Scientist: The target is a DUF4296 domain-containing protein from Aestuariibaculum: MLKQFITYFFIILVATSCGNLSGPKKPENLIPKDKMVEVLIDARLVGSVNGTNKRLLEDKGYDLKNYVFEKHGIDSLQFAESNDYYTYHIKQYQEIFDKAIDSLEHLKNQLEIQKKKLDKERRQKELDSIKKIEKLKDSLLQLDKKKLDILEEDKEEGKLSRPLLEKDTLPQ

The starting design is a minibinder of 63 residues: SEAEALADEVAALLKQGTDDSYRKAKEVLEKLLKVAKETGELDDEMRLKIIQADFLIAFYLGN

Where do they meet?

Colleague: The binder's third helix lies against a mostly helical site. Binder Leu48, Ile51, Gln52 and Phe55 gather around target Phe97, while binder Leu56, Phe59 and Tyr60 meet target Phe79. Salt bridges join binder Asp54 to target Arg44 and binder Lys15 to target Asp84. All the structures and binding outcomes here are predicted, not measured.

Scientist: What does the mutation D54Y do?

Colleague: It is expected to reduce affinity sharply. Binder Asp54 pairs with the positive charge of target Arg44, and with tyrosine there the model finds no reliable placement for the binder. The mutation removes a charge and adds a bulky ring, and this candidate alone cannot separate those effects. The starting design remains the current lead.

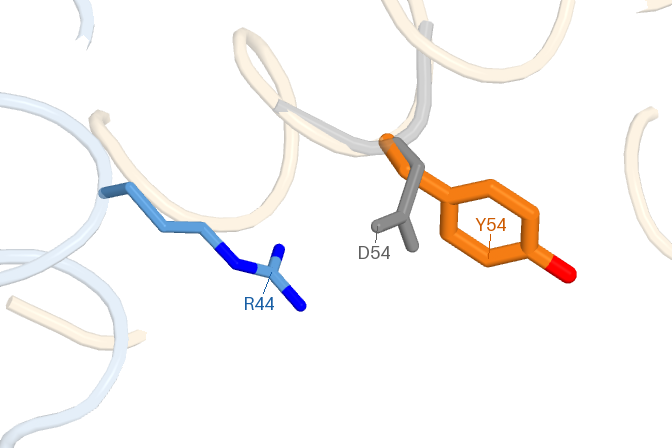
D54Y is shown near target Arg44, with the variant laid onto the earlier design's pose, the old side chain gray, the new one orange and target residues blue. Dashes in these pictures mark polar contacts in a single prediction; a bond that most other predictions lack is treated as absent in the text.

Scientist: How does Q52T fare?

Colleague: That candidate is far less likely to bind, by the model, and is dropped. Binder Gln52 hydrogen-bonds to target Thr87 and Tyr93 and rests against Tyr93 and Phe97. The threonine version has no dependable pose. Threonine is also polar, but it is shorter and branches near the backbone, so it probably cannot reach the same partners.

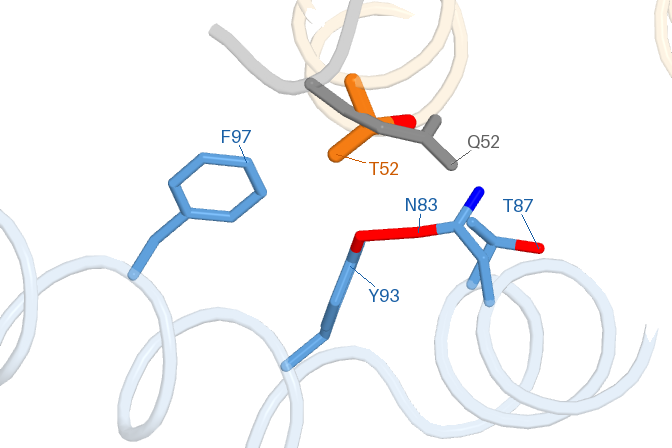
Q52T is shown with target Asn83, Thr87, Tyr93 and Phe97.

Scientist: And L56V?

Colleague: A large drop in affinity is expected, so leucine stays. Binder Leu56 lies against the ring of target Phe79, whereas with valine the complex becomes uncertain. Valine keeps the hydrophobic character but has less reach and suits a helix less well, and either could matter.

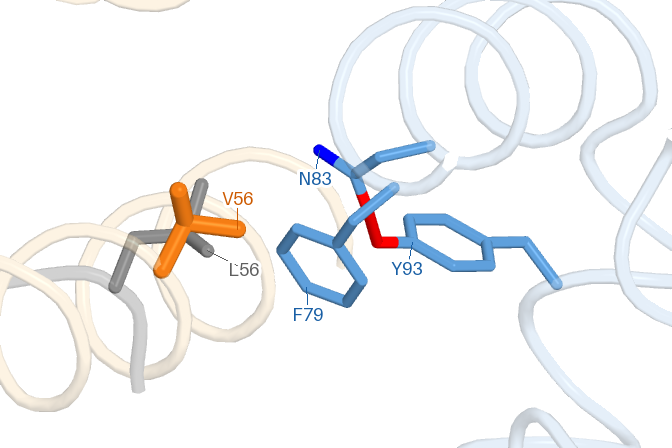
L56V appears beside target Phe79, Asn83 and Tyr93.

Scientist: What happens with I51A?

Colleague: By the model, binding becomes much less likely, and the mutation is not kept. Binder Ile51 covers target Phe97 and Ile101. With alanine there is no trustworthy arrangement to inspect, but a lone methyl group would presumably leave that hydrophobic surface poorly covered.

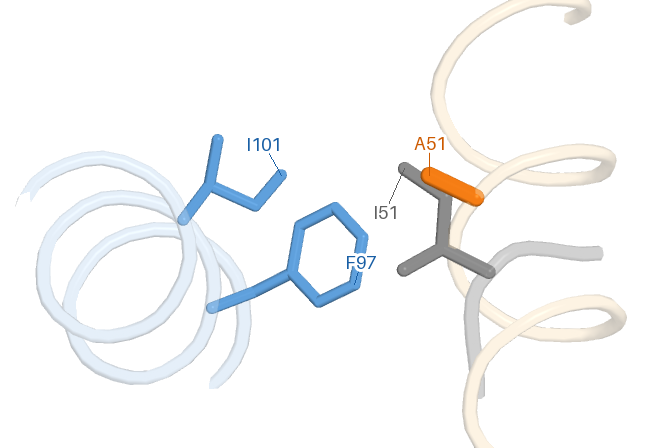
I51A is shown with target Phe97 and Ile101.

Scientist: What about D54S?

Colleague: Predicted affinity is about the same, and the current lead keeps Asp54. Serine gives up the salt bridge to target Arg44 and makes no consistent contact in its place. The bridge therefore looks dispensable, which suggests that tyrosine's trouble at this position comes from its bulk more than from the lost charge.

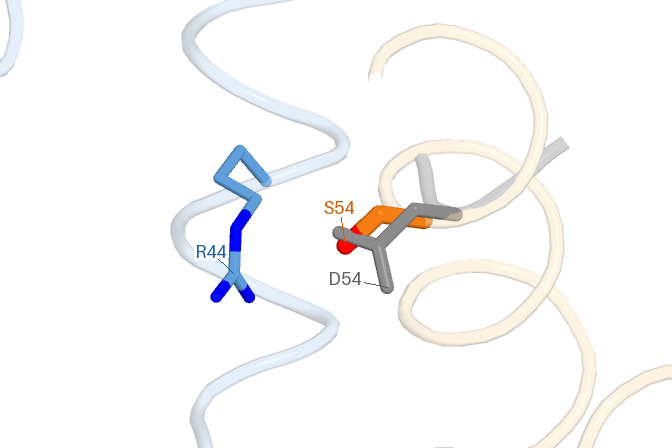
D54S appears next to target Arg44.

Scientist: How does F55Y compare?

Colleague: It is expected to enhance affinity, and this candidate becomes the current lead. Binder Phe55 touches target Leu40, Arg44, Phe97, Ile101 and Leu104, while tyrosine retains only Leu40, Arg44 and Phe97. Its hydroxyl might suit the partly polar surroundings of Arg44, but no new hydrogen bond appears, and the contacts do not explain the gain.

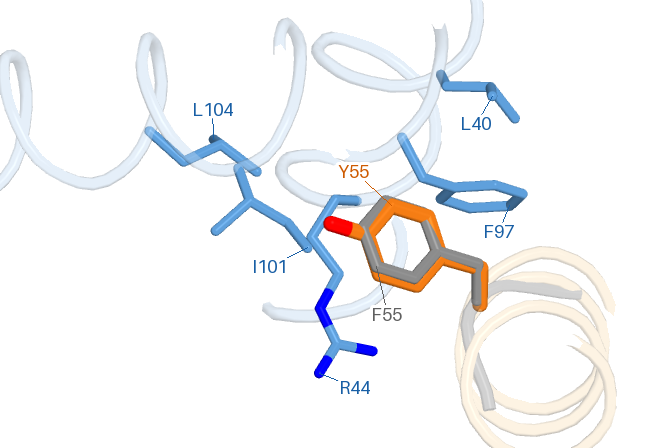
F55Y is shown among target Leu40, Arg44, Phe97, Ile101 and Leu104.

Scientist: With Tyr55 in the binder, what does N63Y do?

Colleague: The model makes that candidate far less likely to bind, so it is set aside. Asn63, at the binder's tail, only grazes target Gly47 and Ser48, yet tyrosine leaves the binder without a convincing placement. Such light contacts hardly account for the loss, though a large ring may be hard to accommodate there.

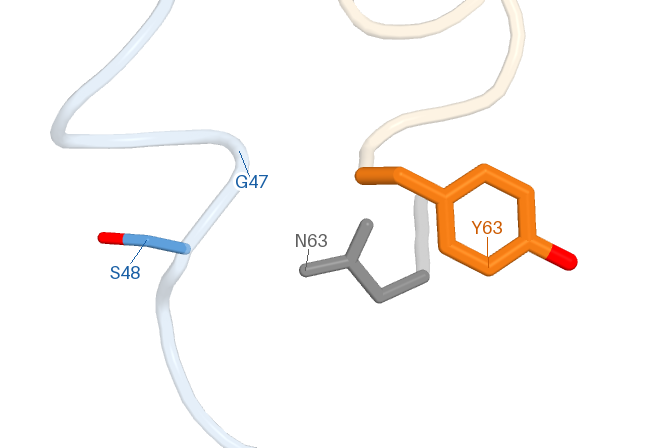
N63Y appears with target Gly47 and Ser48.

Scientist: And L56F?

Colleague: Affinity is expected to fall steeply, and Leu56 is retained. Phenylalanine could in principle replace leucine's contact with target Phe79 by stacking against it, but no reliable complex emerges. Since the smaller valine also fares badly, the position seems to need leucine's shape as well as its hydrophobicity.

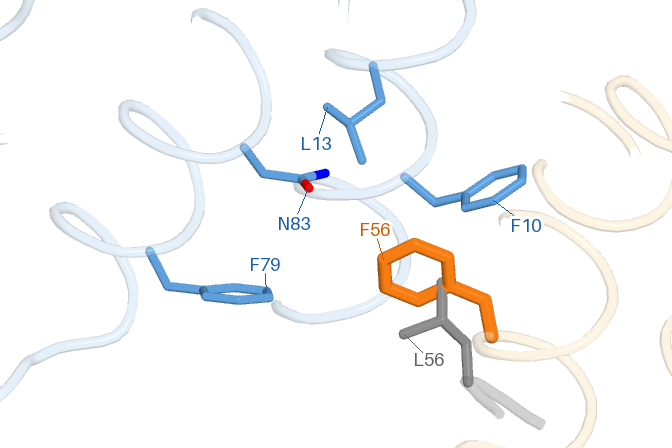
L56F is shown with target Phe10, Leu13, Phe79 and Asn83.

Scientist: What comes of A58N?

Colleague: Binding is much less likely, by the model, so alanine stays. Binder Ala58 sits against target Gly47, where the absence of a side chain lets the helices approach closely. The asparagine candidate has no settled pose, plausibly because a larger, polar group does not fit that gap.

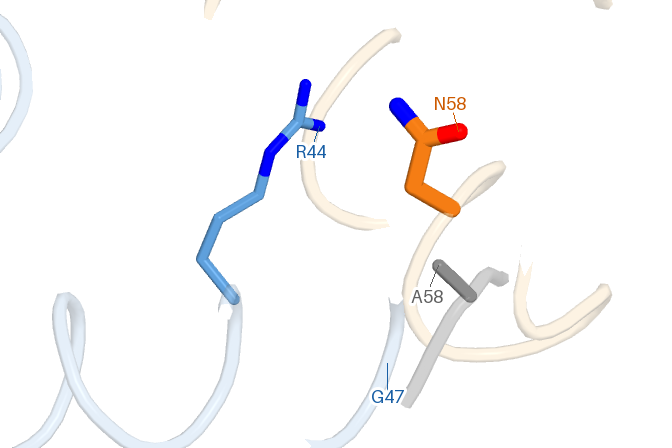
A58N appears beside target Arg44 and Gly47.

Scientist: How about G62N?

Colleague: It leaves expected affinity essentially unchanged and is not carried forward. Gly62, in the binder's terminal loop, brushes target Gly47 and Lys54, while asparagine brushes Gly51, Lys54, Glu58 and Lys65. Relative to the current lead, binder Glu45 also gains contact with target Ile90, and binder Ala58 gains a backbone hydrogen bond to target Lys54. Added contacts need not add up to a better design.

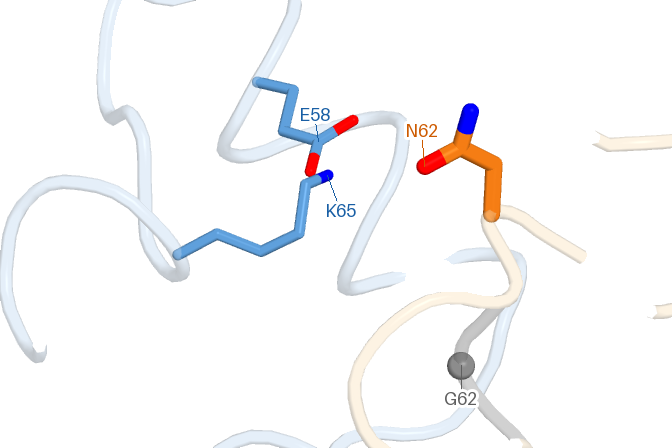
G62N is shown with target Glu58 and Lys65, with the old binder laid onto the new pose.

Scientist: What does F59I do?

Colleague: This mutation is expected to reduce affinity greatly, so it is discarded. Binder Phe59 nestles among target Ala43, Val46, Lys65, Val68, Phe69 and Phe79. With isoleucine, the model cannot place the binder with confidence. A smaller, branched side chain probably cannot fill this largely hydrophobic pocket as a flat ring does.

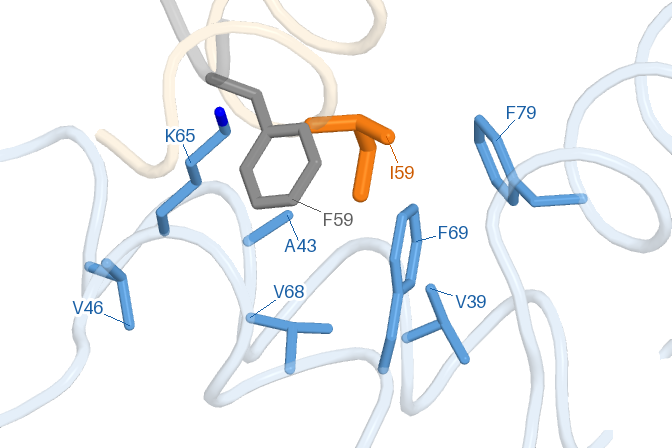
F59I is shown among target Val39, Ala43, Val46, Lys65, Val68, Phe69 and Phe79.

Scientist: And Y55W?

Colleague: That candidate is more likely to bind, by the model, and takes over as the current lead. Tryptophan keeps tyrosine's contacts with target Leu40, Arg44 and Phe97 and extends to Ala100, Ile101 and Leu104. It also hydrogen-bonds to the backbone of target Leu40. The broad indole ring offers both hydrophobic surface and an NH donor, and both may contribute.

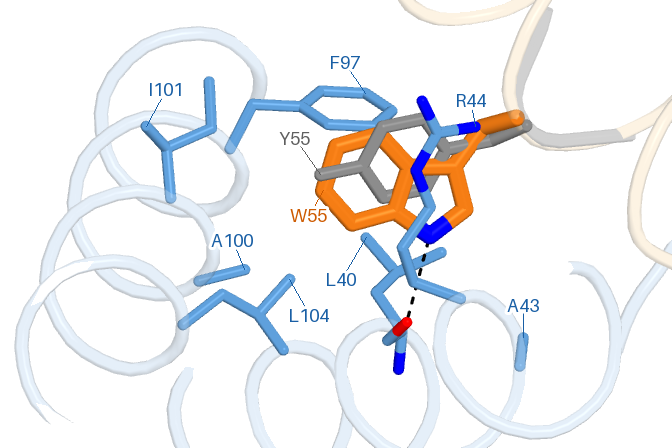
Y55W appears among target Leu40, Ala43, Arg44, Phe97, Ala100, Ile101 and Leu104.

Scientist: With Trp55 in the binder, how does Q52R fare?

Colleague: Enhanced affinity is expected, so Arg52 joins Trp55 in the current lead. Like glutamine, arginine hydrogen-bonds to target Tyr93 and lies against Tyr93 and Phe97. At target Thr87, packing replaces the hydrogen bond. The contacts change little, so the cause is uncertain, but together with the threonine result this suggests a preference for a long side chain with a polar tip.

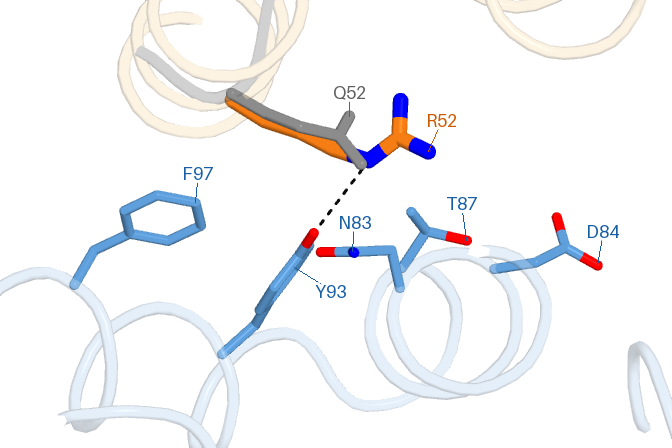
Q52R is shown with target Asn83, Asp84, Thr87, Tyr93 and Phe97.

Scientist: What happens with W55F?

Colleague: By the model, it is far less likely to bind than the current lead, which stands. Phenylalanine cannot donate tryptophan's hydrogen bond to target Leu40 and offers less surface, which may explain the drop. No credible pose emerges, although the starting design has one with Phe55. This candidate differs from the start only by Arg52, so arginine's benefit may depend on its neighbor at binder position 55.

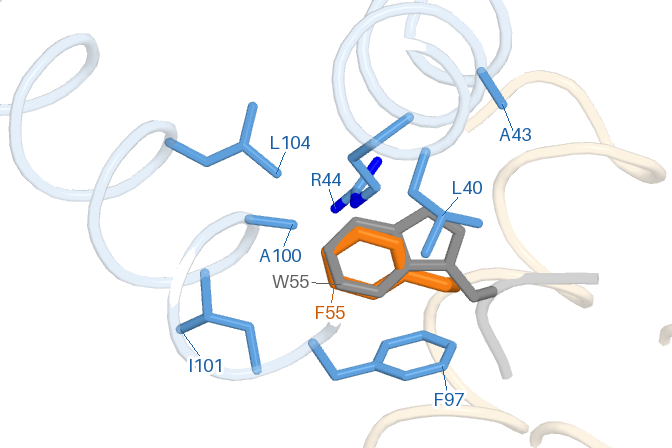
W55F appears with target Leu40, Ala43, Arg44, Phe97, Ala100, Ile101 and Leu104.

Scientist: What about W55I?

Colleague: It is expected to reduce affinity severely, and Trp55 stays. Tryptophan spans the target surface from Leu40 and Arg44 across to Phe97 and Leu104, whereas the isoleucine candidate has no well-defined placement. Isoleucine lacks both the ring and the donor, so hydrophobicity alone seems insufficient.

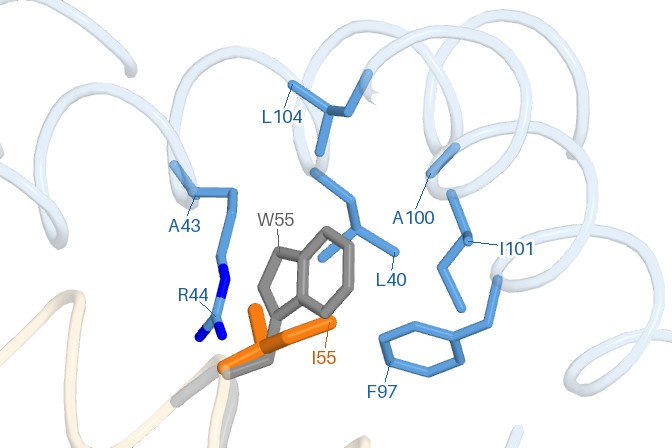
W55I is shown with target Leu40, Ala43, Arg44, Phe97, Ala100, Ile101 and Leu104, with the variant laid onto the earlier design's pose.

Scientist: And N63T?

Colleague: The candidate is about as likely to bind as the current lead, by the model, so Asn63 remains. In the current lead, that asparagine skims target Gly47, Val49 and Gly51. With threonine, a hydrogen bond forms between its backbone and that of target Gly47. A bond at a presumably mobile chain end may be worth little.

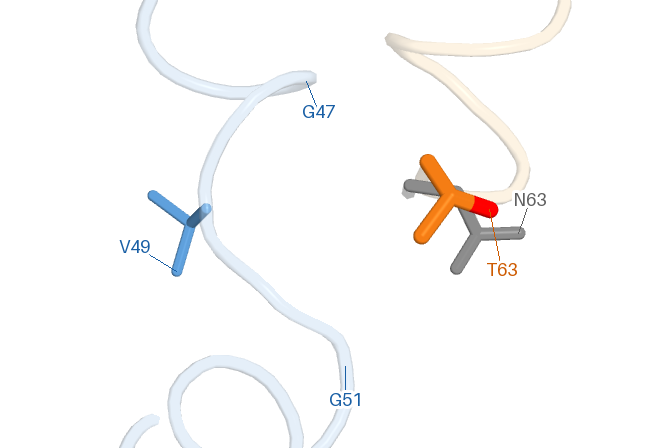
N63T appears beside target Gly47, Val49 and Gly51.

Scientist: Which design comes out best overall?

Colleague: The one carrying Q52R/F55W relative to the start: SEAEALADEVAALLKQGTDDSYRKAKEVLEKLLKVAKETGELDDEMRLKIIRADWLIAFYLGN

By the model, it is far more likely to bind than the starting design, and its interface is predicted with confidence.

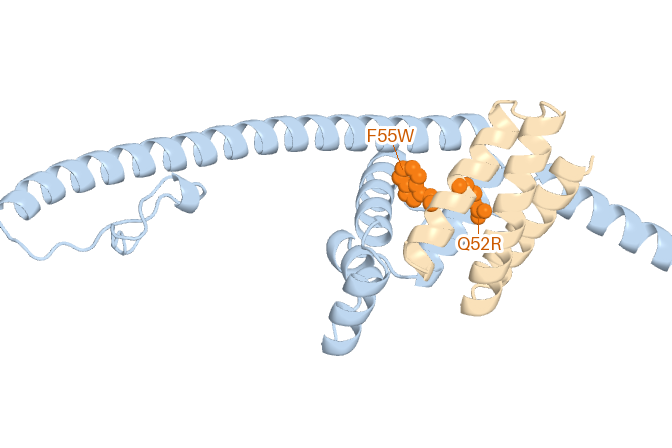
The whole final complex is shown with the target pale blue, the binder pale orange and the side chains that differ from the start as orange spheres.

Scientist: So what does this target want from a binder?

Colleague: The predictions favor a helix with a closely fitted hydrophobic face. On the binder, that means tryptophan at 55, reaching from target Leu40 to Leu104, and phenylalanine at 59, in the pocket by target Phe69 and Phe79. Alongside Trp55, they favor the long, polar-tipped arginine at 52, against target Tyr93. They also favor keeping binder Ile51 over target Phe97, Leu56 against target Phe79 and the small Ala58 opposite target Gly47. Binder Glu45, Leu48, Tyr60 and Leu61 make contacts too, but no mutation tests them.

The binder tolerates serine at 54, asparagine at 62 and threonine at 63, with no predicted gain. The predictions argue against shortening its side chains at 51 or 52, trading Trp55 for a smaller residue, putting valine or phenylalanine at 56, asparagine at 58 or isoleucine at 59, and placing a bulky tyrosine at 54 or 63.